Nanobody design against GldH

The target is the gliding motility lipoprotein GldH from Bacteroidales, or possibly one domain of it. The site is a largely hydrophobic patch of strands and an adjoining loop, approached by the CDR3 of a 114-residue nanobody.

Target sequence: MKIRSKVLLLFFFGGLMCSCAKNNYEPSVQWFKFNCRNTQKSFNIDFSLRVSATYKDETLPVMLEILSPSGIRYRDTLKIPVRQQGGDGLTTVVRSGVWRDILWHYRKNVSFPLTGRWLFTIYYLEPGTKEGKIKEFKLKVQ

Starting nanobody: QVQLVESGGGLVQVGGSLRLSCVVSGSDISYSSLGWYRQAPGKRREMVADINADDDTKYAGSVKGRFTISRDNAKKTSYLQMNNVKPEDTGVYYCRLFEFLIYWGQGTQVTVSS

All structures and binding outcomes here are computed, not measured. Numbering is sequential along each chain and follows no antibody scheme.

At the start, binder F100 rests against target I66, S68, I72, Y74 and W118, while binder residues 102 to 105 run alongside target R107 to P113. Each trial makes swaps in the incumbent, the best design so far, and is compared with it.

1. Y103W, in CDR3, is predicted to loosen the grip on the target. Tryptophan still lies against target R107 and V110 but lacks tyrosine's hydrogen bond to R107, and binder W104 loses its packing on target N109. These losses may outweigh a new hydrogen bond from binder Q1 to the backbone of target Y106. The swap is dropped.

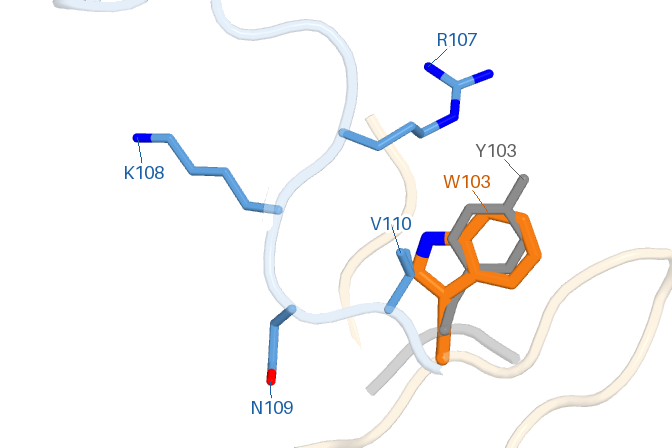
Y103W near target R107, N109 and V110, with the old side chain gray, the new one orange and target residues blue. Each close-up shows one of several predicted models, with close polar atoms joined by dashes; the text goes by what most predictions agree on, which may be fewer bonds.

2. With Y31T in CDR1 and A53P in CDR2, the predicted interaction is essentially unaffected. Neither position holds a steady target contact before or after. Binder Q1 again bonds to target Y106, without evident benefit, and the incumbent stays.

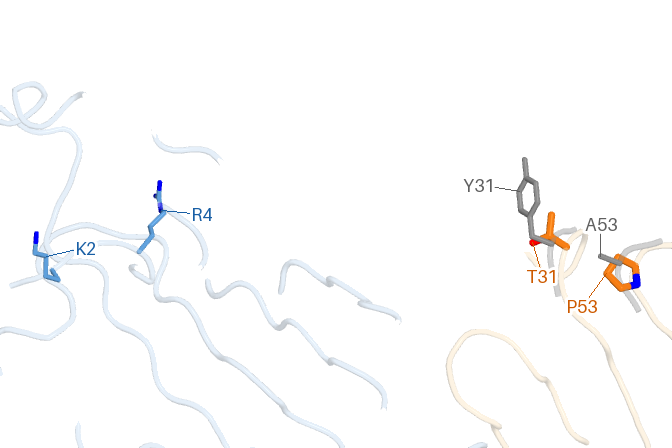
Y31T and A53P, with target K2 and R4.

3. The I102S variant's predicted engagement with the target fades. Serine keeps the backbone hydrogen bond and packing with target S111 but no longer reaches target P113, and binder W104 comes off target N109. Gains by binder Q1, R45 and L101 apparently do not make up for this, so the swap is set aside.

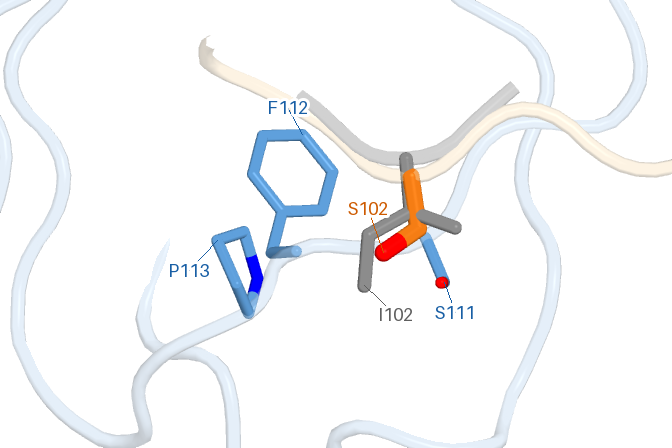
I102S beside target S111, F112 and P113.

4. From what the model says, F100Y likely diminishes binding greatly. Phenylalanine sits among target I66, S68, I72, Y74 and W118, whereas the tyrosine variant cannot be placed reliably. The only addition is a hydroxyl, which suggests that this mostly nonpolar pocket lacks room or a partner for it. F100 stays.

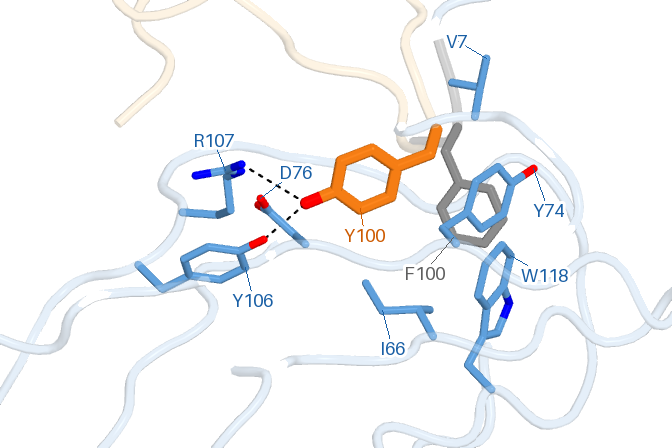
F100Y with target I66, Y74, D76 and W118.

5. E99L, L101V, I102K and Y103I together are predicted to loosen the grip sharply. Binder E99 has no steady contact to lose, but the others replace side chains that touch target F112 and W118 (L101), S111 and P113 (I102), and R107 and V110 (Y103). No dependable binding mode emerges, and no single swap can be blamed. All are discarded.

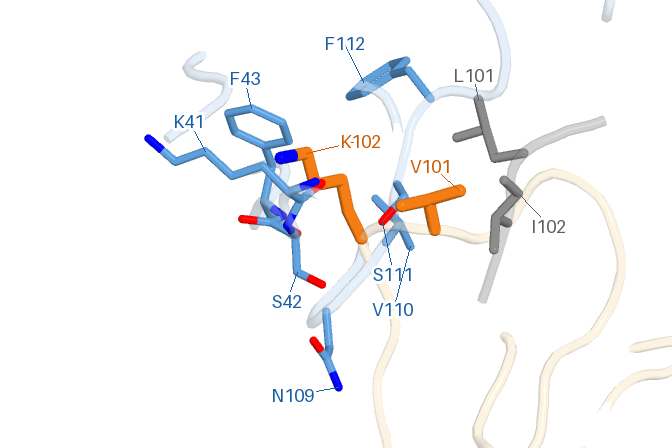
I102K and L101V, laid onto the earlier design's pose, near target V110, S111 and F112.

6. With E99K, L101F, I102S and Y103W, the predicted interaction benefits. The nanobody shifts, and where L101 touched target F112 and W118, F101 lies against target I45, I66, V110 and F112. Binder K99 makes no steady contact, S102 keeps target S111 but loses P113, and W103 keeps only target V110. Binder W104 and G105 give up their hydrogen bonds to target N109, while binder Q1 bonds to the backbone of target Y106 and K108, and binder R45 to target Q40.

   I102S and Y103W each fared worse alone, so context matters. The larger ring at 101 plausibly fills a hydrophobic hollow, though no trial isolates it. All four swaps enter the incumbent.

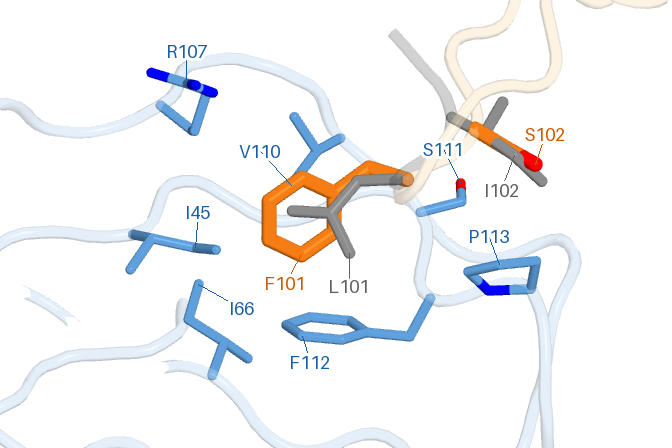
L101F and I102S with target I45, I66, V110, S111 and F112.

7. With Y31D and F98M, engagement likely intensifies in the model. Binder position 31 remains without a steady contact, and methionine at 98, in CDR3, leans on target P113 as phenylalanine did. Binder S102 trades packing on target S111 for an extra hydrogen bond to its backbone. A slimmer residue at 98 may let the loop settle, but the two swaps are not tested separately. Both are carried forward.

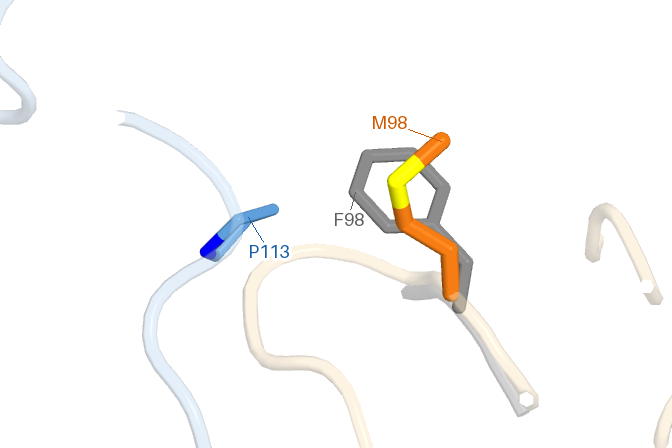
F98M next to target P113.

8. From what the model says, M98E, K99M, F100W and S102N likely weaken binding severely. The set puts a charge at the contact with target P113, replaces a lysine that only grazes that proline, enlarges the ring in the target I66 and Y74 pocket, and alters the serine bonded to target S111. The resulting arrangement is too uncertain to identify a cause, and none is kept.

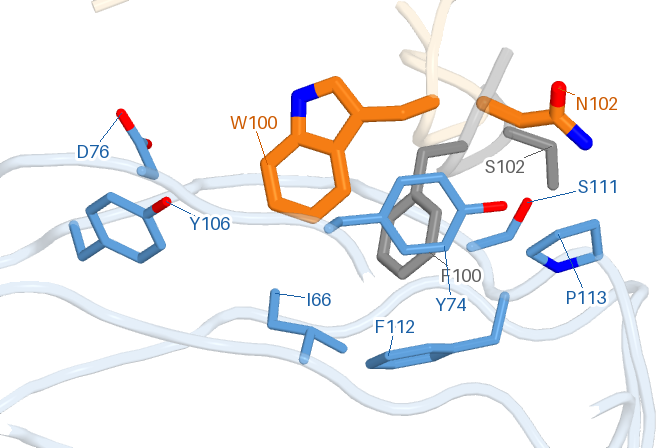
F100W and S102N with target I66, Y74, S111 and P113.

9. The S102Y variant's predicted grip loosens greatly. Serine makes two hydrogen bonds with the backbone of target S111, while tyrosine leaves the complex without a trustworthy structure. A rigid aromatic ring may be too bulky here, and serine stays.

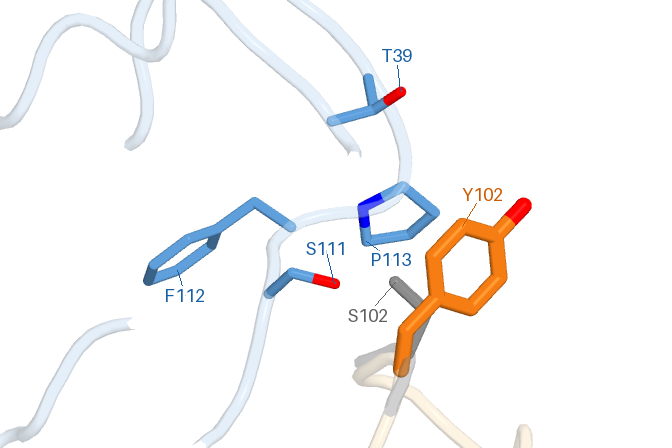
S102Y near target T39, S111, F112 and P113.

10. A53P alone leaves the predicted interaction about the same. This CDR2 position has no steady target contact as either alanine or proline, in line with trial 2. The swap is not adopted.

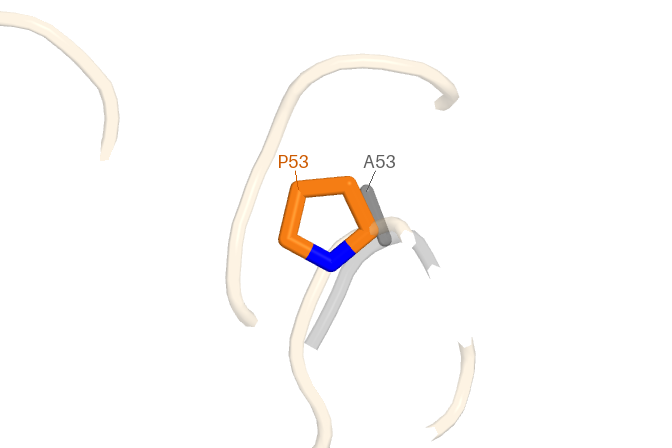
A53P, with no target residue close enough to be drawn.

11. The S102Q variant's modelled engagement likely remains steady. Glutamine keeps the backbone pairing with target S111, hydrogen bonds to its side chain and to the backbone of target T39, and rests on target S111, F112 and P113. The added contacts bring no net gain, perhaps because fixing a long, flexible side chain has a cost. The incumbent keeps serine.

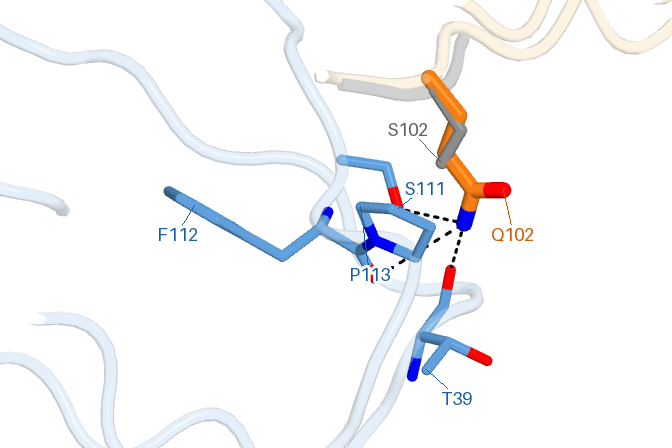
S102Q with target T39, S111, F112 and P113.

12. From what the model says, R96L with F101T likely reduces binding by a wide margin. Binder R96 only brushes target T39 and P113, whereas F101 is seated among target I45, I66, V110 and F112. The variant finds no convincing placement. A small, polar threonine would fill that hollow poorly, though R96L may also contribute. Both are dropped.

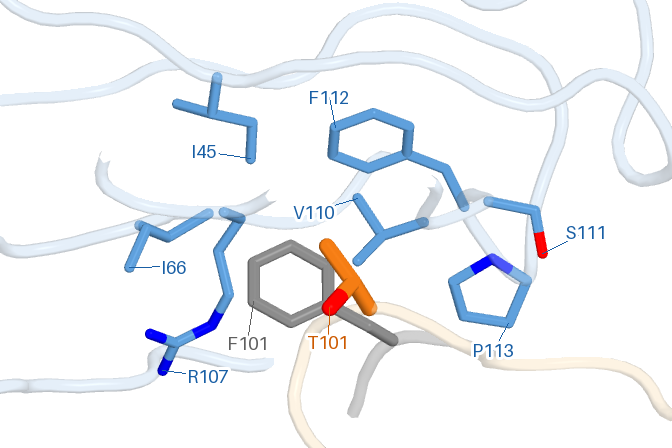
F101T with target I45, I66, V110 and F112.

13. F100K, F101W, S102Y and W103F are predicted to loosen the grip drastically. They replace both phenylalanines on the hydrophobic patch, the serine bonded to target S111 and the tryptophan on target V110, and the new contacts cannot be read reliably. S102Y alone already fares very poorly, so little can be concluded about the others, although lysine is an unlikely fit for a nonpolar pocket. The incumbent stays.

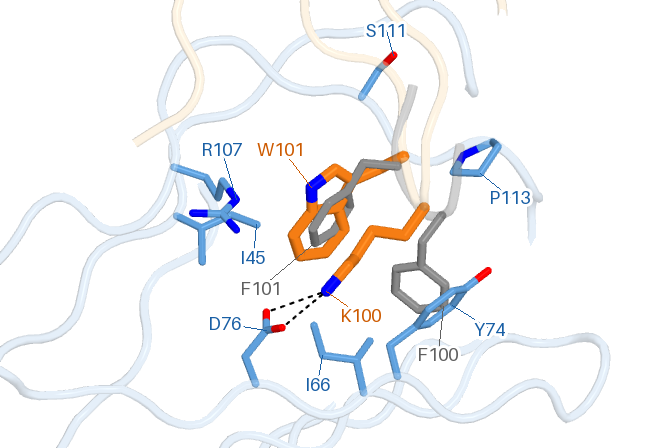
F101W and F100K with target I45, I66, Y74 and D76.

14. With S102I, a return to the starting residue, the predicted interaction suffers. Isoleucine keeps the backbone pairing with target S111 and touches target S111 and P113, but loses serine's extra hydrogen bond, and binder F100 slips off target I72. This reverses the preference in trial 3, suggesting that the best residue at 102 depends on its neighbours and the pose. Serine is retained.

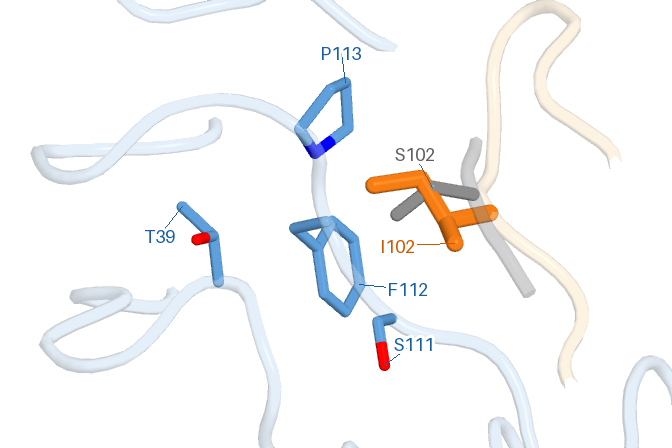
S102I near target T39, S111, F112 and P113.

15. The M98L variant's engagement likely intensifies in the model. Both side chains rest on target P113, so the contacts do not explain the gain. Leucine is less flexible and may fit the proline ring more snugly. The swap is kept.

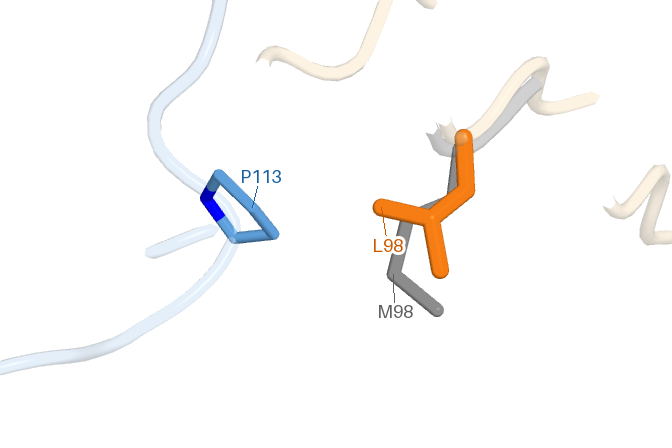
M98L next to target P113.

The best design overall is that of trial 15, carrying Y31D, F98L, E99K, L101F, I102S and Y103W. It is predicted to bind far better than the start, with a confidently modelled interface.

Final nanobody: QVQLVESGGGLVQVGGSLRLSCVVSGSDISDSSLGWYRQAPGKRREMVADINADDDTKYAGSVKGRFTISRDNAKKTSYLQMNNVKPEDTGVYYCRLLKFFSWWGQGTQVTVSS

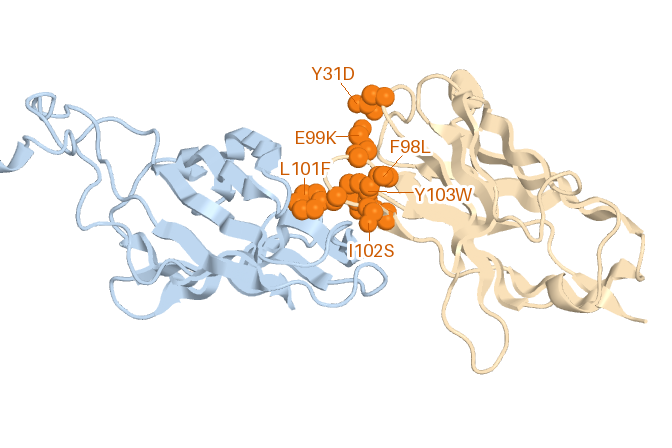
The final complex, with the target pale blue, the binder pale orange and side chains that differ from the start as orange spheres.

Against this target, the predictions favor a CDR3 with two adjacent phenylalanines: F100 against target I66, S68, I72, Y74 and W118, and F101 against target I45, I66, V110 and F112. At binder position 98 they prefer leucine to methionine on target P113. Position 102 pairs with the backbone of target S111 and, alongside F101, does best as polar serine or glutamine. Binder W103 covers target V110, though it is not shown to help by itself. The framework adds hydrogen bonds from Q1 to target Y106 and K108, from R45 to target Q40, and from W104 to target S111.

The predictions argue against tyrosine at binder positions 100 and 102, and against isoleucine at 102 in the final setting. Every variant that replaces either phenylalanine at 100 or 101 fares far worse, though most carry other swaps too. Binder positions 31 and 53 make no steady contact and appear to offer little.